The target is ribonuclease VapC from Actinomycetes, possibly a single domain of the full protein. Its binding site joins two largely helical stretches, which offer nonpolar side chains, scattered charges and a short loop with backbone groups available for hydrogen bonding.

Target sequence: MIVIDASAVVDLLVSTGKISTVVAKRIDVEDTVFAPVHFDYEVAKVIRRLFLSQKIDRVRADAAMDALPLLPIARFELLDLLPRVWSLRDNAFTGDALYLALAEKFGCPLVTTDSKLSNTPGHHAVIEYLTA

The binder is a nanobody, whose starting sequence is: QVQLVESGGRLVQTGGSLRLSCAASGDFLSHFFQGWFRQAPGKEREFVAAILVGSGSTYYADSVAGRFTISRDNAKNTVALQMNSLKPEDTAIYYCAAGRNLFSLGLNWYWGQGTQVTVSS

This is the structural model for those sequences.
């Protein structure tokens, strides 16, 4: 069981590098993969930004957005996480704190490709930082 | 493990049509793409067309849009590429492929051995 963040899924869906393979293999060995429901918004926001800045073309952006809802990731509601998110307010952006809170709640690793999230202090979640 | 076997490549004249087929063994998840890449002599392998298994959505390179049609037979686990209005620049080895990322060449993709398409003047 793992929690996964938007950075890892963006790399899965749109990266041309080995990191996409690393993330895919990490997901494939898990029976259950979770994300808080704001995850979908964060992935869409990043893909939109990559498209508008011309880092990915329209076909690639469309394909990534079409694949996102088909990924074998269970979404978790946010309200139950807010007390812990608020207690993390001094250490993490609210969006990041939702991933940390969910991983703490489930007692499972948070899988990320974002080095900034992997360096966030003040929580007890196990961070699994993936690199190529 | 996924195995992919292409068929249907041959010599055709400019303006002609050809249908390629790809038989796949193994189970594809709904978030997988199946598709076609090609490699012309002296060029790098390039994306041609893909279909997203779970939704049936299709994606085409600009160079083939409107001329080629990709389709999938879910029951037989086969993917086909109908190629119309063929041009000499369509001459290439065509590879059937399956993967999770539309443009991650070679790392996230299973590949067939290829089938030669030659379009003569």
């Amino acid at each position: 069981m793992i929690v996964i963040d938007a950075s890892a899924v963006v790399d899965l869906l749109v990266s041309t590098g080995k990191i996409s393979t690393v993330v895919a293999k990490r997901i494939d060995v898990e029976d259950t993969v979770f994300a808080p429901v704001h995850f979908d918004y964060e992935v869409a926001k990043v893909i939109r930004r990559l498209f508008l800045s011309q880092k990915i073309d329209r076909v690639r952006a469309d394909a990534a957005m079409d694949a996102l809802p088909l990924l074998p990731i269970a979404r978790f509601e946010l309200l139950d996480l807010l007390p812990r998110v608020w207690s993390l307010r001094d250490n993490a952006f609210t969006g990041d704190a939702l991933y940390l809170a969910l991983a703490e709640k489930f007692g499972c690793p948070l899988v990320t490709t974002d080095s900034k999230l992997s360096n966030t202090p003040g929580h007890h979640a196990v961070i699994e930082y993936l690199t190529a | 493990q996924v195995q992919l076997v292409e068929s249907g490549g041959r010599l055709v004249q400019t303006g002609g049509s050809l249908r390629l087929s790809c038989a796949a063994s193994g189970d594809f998840l709904s978030h997988f793409f199946q598709g076609w890449f090609r490699q012309a002599p002296g060029k790098e392998r390039e994306f041609v067309a893909a279909i997203l298994v779970g939704s049936g959505s299709t994606y085409y390179a600009d160079s083939v849009a409107g001329r080629f049609t990709i389709s999938r037979d879910n029951a037989k686990n086969t993917v086909a590429l109908q190629m119309n209005s063929l041009k000499p620049e369509d001459t290439a080895i065509y590879y059937c492929a399956a993967g999770r990322n539309l443009f991650s060449l070679g790392l996230n993709w299973y590949w067939g051995q290829g089938t030669q398409v030659t379009v003569s003047s």

All structures and binding outcomes described here come from computation, not experiment. Residues are numbered sequentially along each chain. Initially, the binder's CDR1 and CDR2 loops cover the target from V59 to P72, while CDR3 lies mainly against the stretch from L12 to D28. Each round makes substitutions in the parent, the best binder so far.

## Round 1: Position 52

L52→P in CDR2 is predicted to be severely damaging. The leucine rests against target D66, A67 and L70, whereas the variant cannot be placed reliably. Proline has less reach and restricts the backbone, and either could be responsible.

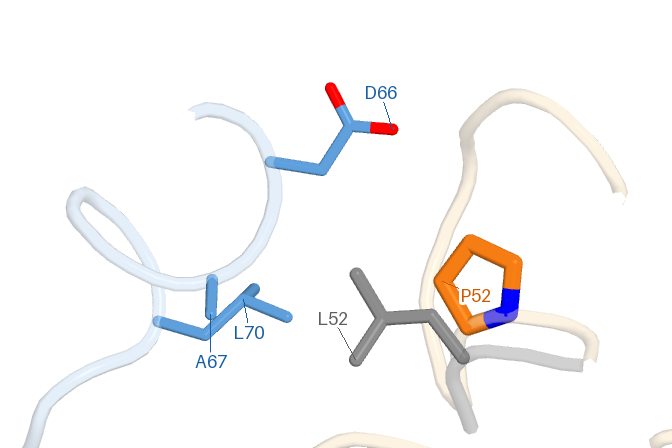
L52→P beside target D66, A67 and L70, with the old side chain gray, the new one orange and target residues blue. Dashes in these pictures mark polar contacts in a single prediction; a bond that most other predictions lack is treated as absent in the text.

## Round 2: Positions 57 and 101

Together, S57→N in CDR2 and N101→Q in CDR3 are expected to hurt greatly. In the parent, S57 grazes target D66, and N101 hydrogen-bonds to the target backbone at L12, L13 and S15. The variant has no dependable binding mode, leaving the cause unresolved.

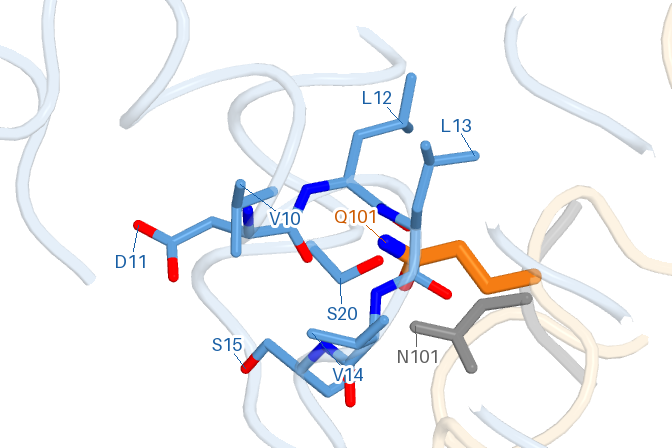
N101→Q overlaid on the parent's pose, near target L12, L13 and S15.

## Round 3: Positions 104 and 108

With S104→N and N108→I in CDR3, the nanobody is expected to be a stronger binder. Where serine made only glancing contact, N104 hydrogen-bonds to the target backbone at S15 and G17 and leans on T16. I108 gives up the asparagine's bonds to target S20 and T21. The new hold on the loop plausibly outweighs that loss, though neither substitution is tested alone. This variant becomes the parent.

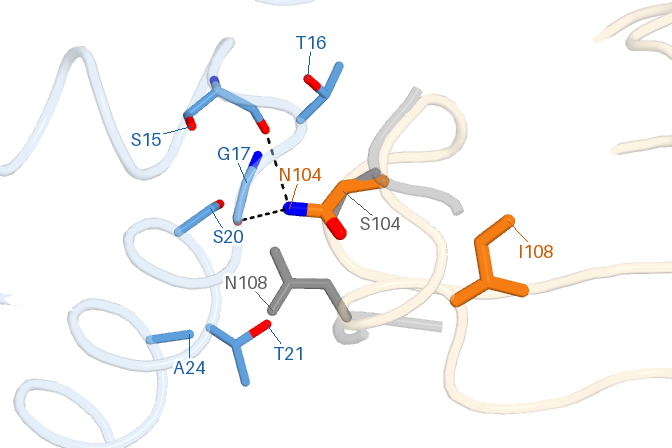
S104→N and N108→I with target S15, T16, G17, S20 and T21.

## Round 4: Position 32

The predicted effect of F32→L in CDR1 is strongly negative. F32 has no lasting target contact, and leucine only brushes target A67 and L71. However, binder H31 loses target P72, and binder F103 loses target V59, suggesting that the ring supports the loops from behind.

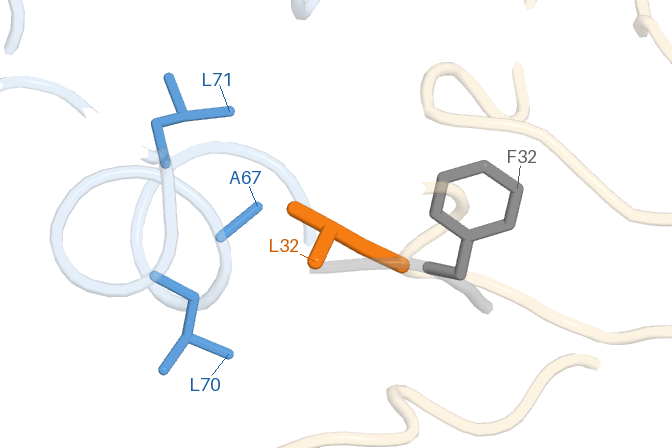
F32→L near target A67, L70 and L71.

## Round 5: Positions 30 and 32

Pairing S30→G with F32→L in CDR1 is predicted to be very harmful. The serine's faint contact with target L70 disappears, and binder H31 loses its packing against target L70, L71 and P72. Glycine evidently fails to rescue F32→L.

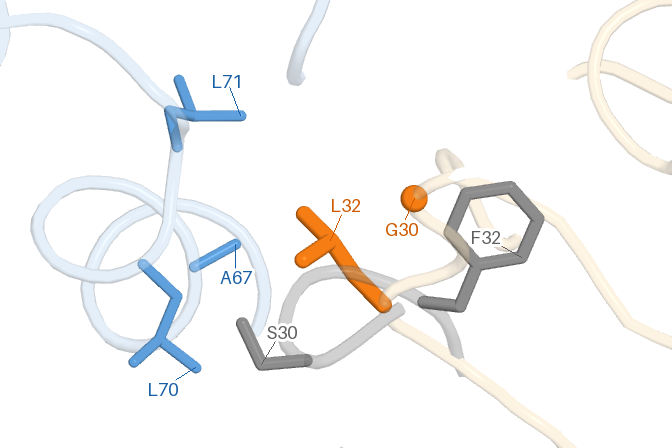
S30→G and F32→L beside target A67, L70 and L71.

## Round 6: Positions 31 and 103

A variant carrying H31→Q in CDR1 and F103→L in CDR3 is expected to be a much weaker binder. Glutamine abandons the histidine's seat on target L70 to P72, while leucine keeps target R60 but loses V59. Flat rings may cover these patches better.

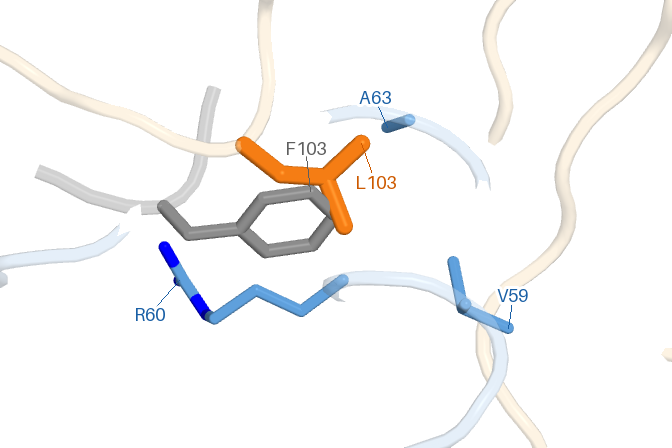
F103→L with target V59, R60 and A63.

## Round 7: Positions 55 and 59

In CDR2, S55→V with Y59→F is predicted to be highly damaging. S55 only skims target L70, but Y59 lies along target D62, A63 and D66 and hydrogen-bonds to D66. Phenylalanine lacks the necessary hydroxyl, a possible cause, although the modelled complex is too uncertain to confirm it.

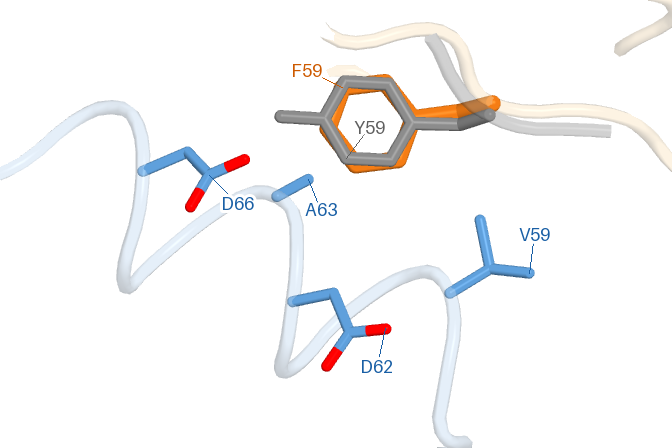
Y59→F beside target V59, D62, A63 and D66.

## Round 8: Positions 30, 54 and 57

Combining S30→G in CDR1 with G54→K and S57→N in CDR2 has a strongly negative predicted effect. Two marginal contacts grow: K54 settles against target L70, and N57 hydrogen-bonds to target D66. Yet G30 no longer reaches L70, and binder H31 loses target L70 and L71, which may cost more than the gains repay.

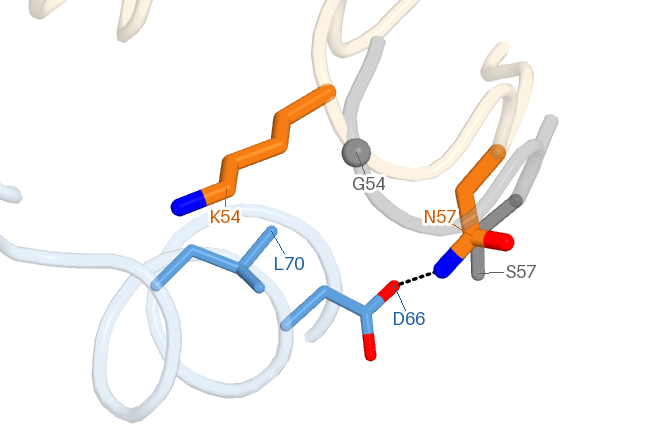
S57→N and G54→K with target D66 and L70.

## Round 9: Positions 33 and 104

F33→L in CDR1 plus N104→G in CDR3 is expected to hurt badly. The pair removes a ring covering target A63 and A67 and an amide bonded to the target backbone at S15 and G17. No reliable complex emerges, and either loss could matter.

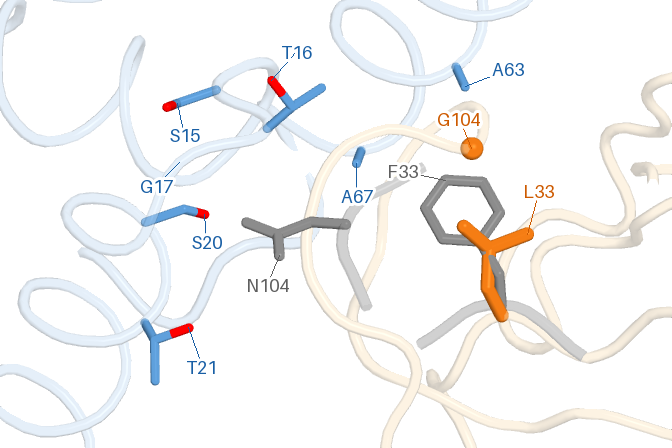
F33→L and N104→G overlaid on the parent's pose, with target S15, G17, A63 and A67.

## Round 10: Positions 55, 101 and 106

S55→G in CDR2, with N101→Q and G106→D in CDR3, is predicted to be harmful. The parent's N101 bonds to the target backbone at L13; Q101 instead bonds at L12 and S15 and nestles against L13 and V14. G55 and D106 remain peripheral, and binder F47 loses target V59. These mostly favorable-looking contacts do not explain the decline.

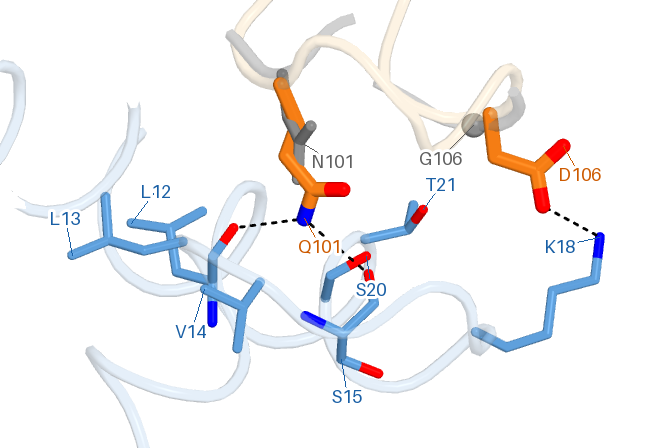
N101→Q and G106→D near target L12 to S15, K18 and T21.

## Round 11: Positions 54, 100 and 103

G54→L in CDR2, joined by R100→L and F103→N in CDR3, is predicted to be very damaging. L100 trades a salt bridge to target D28 for contact with L12 and A24. N103 loses target V59 but hydrogen-bonds to R60 and the V14 backbone. L54 presses on target L70 while binder H31 loses that whole patch, so, as in round 8, bulk at position 54 may compete with H31.

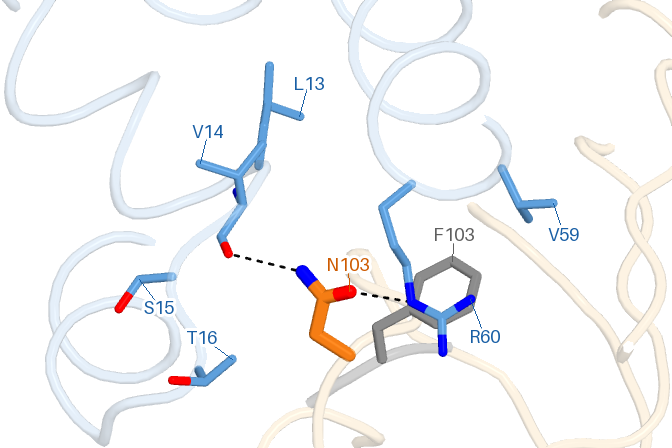
F103→N among target V14, V59 and R60.

## Round 12: Positions 31 and 100

With H31→L in CDR1 and R100→L in CDR3, the design is expected to be a weaker binder. L31 fails to hold target L70 to P72, although binder F32 takes up L70 and L71, perhaps in partial compensation. L100 meets target L12 in place of the D28 salt bridge.

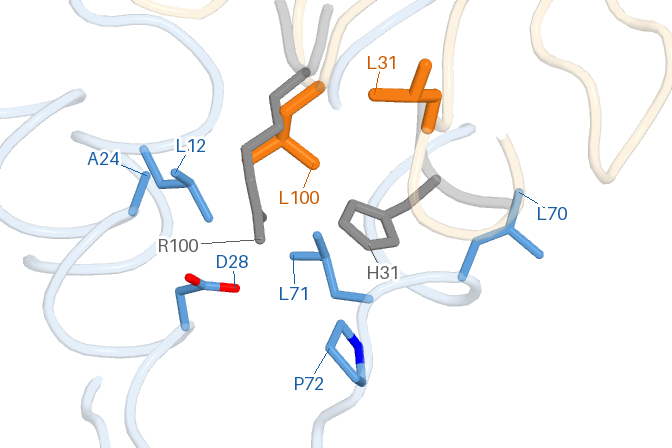
H31→L and R100→L with target L12, D28 and L70 to P72.

## Round 13: Positions 34, 101 and 106

Q34→V in CDR1, together with N101→Q and G106→D in CDR3, is predicted to be advantageous. The longer Q101 exchanges the backbone bond at target L13 for bonds at L12 and S15, also bonding to S20 and lying against L13 and V14. D106 merely grazes target T21, and neither residue at position 34 makes steady target contact. Round 10 differs only in carrying S55→G instead of Q34→V, so valine may help indirectly, losing S55 may hurt, or both. All three substitutions are carried forward.

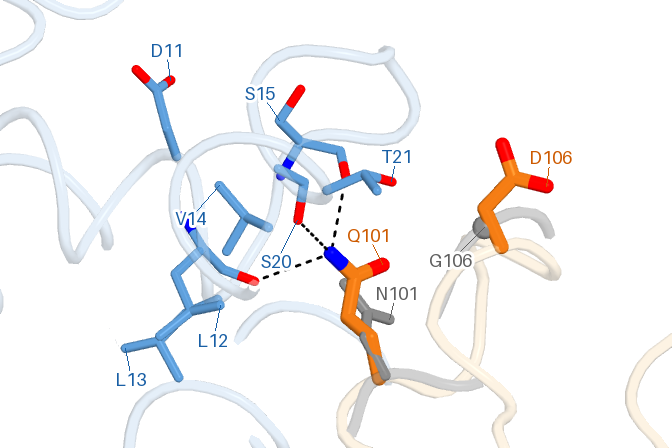
N101→Q and G106→D beside target L12 to S15, S20 and T21.

## Round 14: Positions 54, 55 and 100

For G54→A and S55→T in CDR2 with R100→G in CDR3, the predicted effect is sharply negative. Two residues bordering target L70 grow, and the arginine paired with target D28 is removed. Crowding or a looser CDR3 could be at fault, but the variant's placement is uncertain.

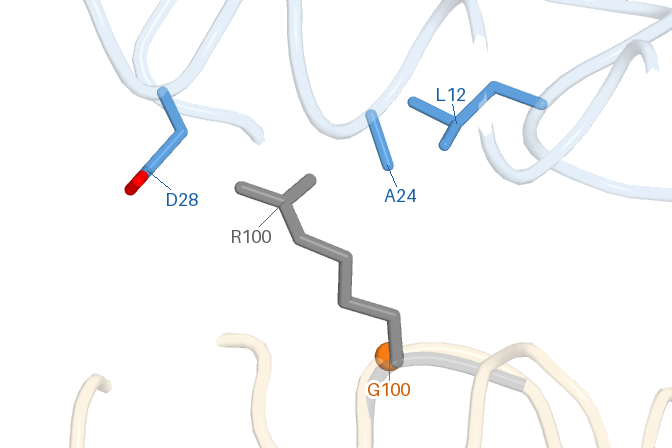
R100→G near target L12, A24 and D28.

## Round 15: Position 100

R100→L alone, in CDR3, is expected to help. The salt bridge to target D28 gives way to light contact with L12 and A24, and target S20 switches its hydrogen bond from binder Q101 to N104. Exposed salt bridges often contribute little, and leucine may better suit these nonpolar neighbors. The setbacks in rounds 11 and 12 therefore probably stem from the accompanying substitutions, though the parent differed. The leucine is retained.

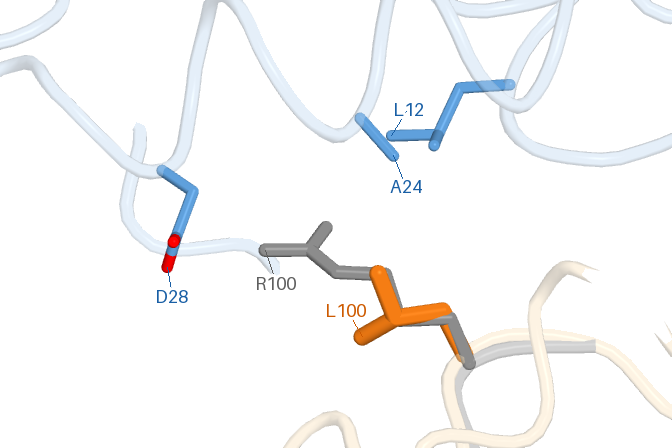
R100→L with target L12, A24 and D28.

## Round 16: Positions 100 and 103

The CDR3 pair L100→D and F103→R is predicted to be very harmful. Aspartate replaces a leucine near target L12 and A24, and arginine replaces the ring on target V59 and R60. Repulsion from target D28 and R60, respectively, is plausible, but there is no trustworthy complex to inspect.

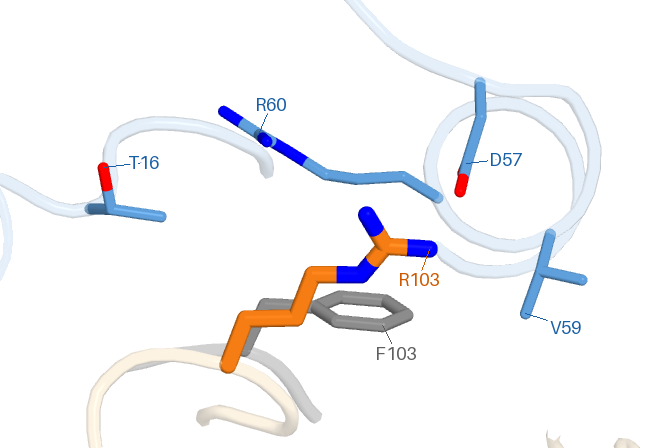
F103→R overlaid on the parent's pose, near target T16, D57, V59 and R60.

## Round 17: Positions 33 and 52

F33→A in CDR1 with L52→S in CDR2 is expected to give a far weaker binder. The original side chains together cover target A63, D66, A67 and L70. Shrinking both probably strips away much of this nonpolar contact, and the variant finds no convincing orientation.

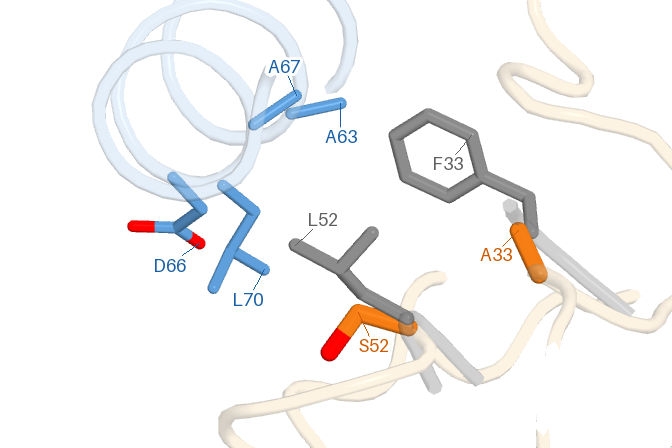
F33→A and L52→S overlaid on the parent's pose, with target A63, D66, A67 and L70.

## The resulting design

The best design is that of round 15, carrying Q34→V, R100→L, N101→Q, S104→N, G106→D and N108→I. Its interface is modelled with confidence, and it is expected to be a much stronger binder than the starting nanobody.

Final sequence: QVQLVESGGRLVQTGGSLRLSCAASGDFLSHFFVGWFRQAPGKEREFVAAILVGSGSTYYADSVAGRFTISRDNAKNTVALQMNSLKPEDTAIYYCAAGLQLFNLDLIWYWGQGTQVTVSS

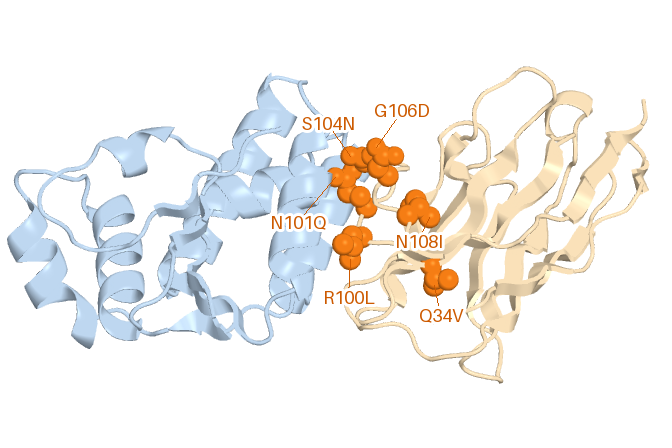
The final complex, with the target pale blue, the binder pale orange and side chains that differ from the start as orange spheres.

## What the predictions favor

Along target V59 to P72, the predictions favor rings and sizeable nonpolar side chains: binder H31 on L70 to P72, F33 and L52 around A67, F103 on V59 and R60, and Y59 with its hydroxyl at D66. Binder F32 appears to support this arrangement indirectly.

Along target L12 to D28, they favor amides at binder positions 101 and 104 that can reach exposed backbone, and leucine over arginine at position 100. Binder L107 rests on target S20 and T21, and binder W109 on target D28.

The predictions argue against proline at binder position 52 and leucine at 32. Less certainly, since the evidence comes from combined substitutions, they disfavor replacing the interface rings, adding bulk at position 54, and placing like charges near target D28 or R60.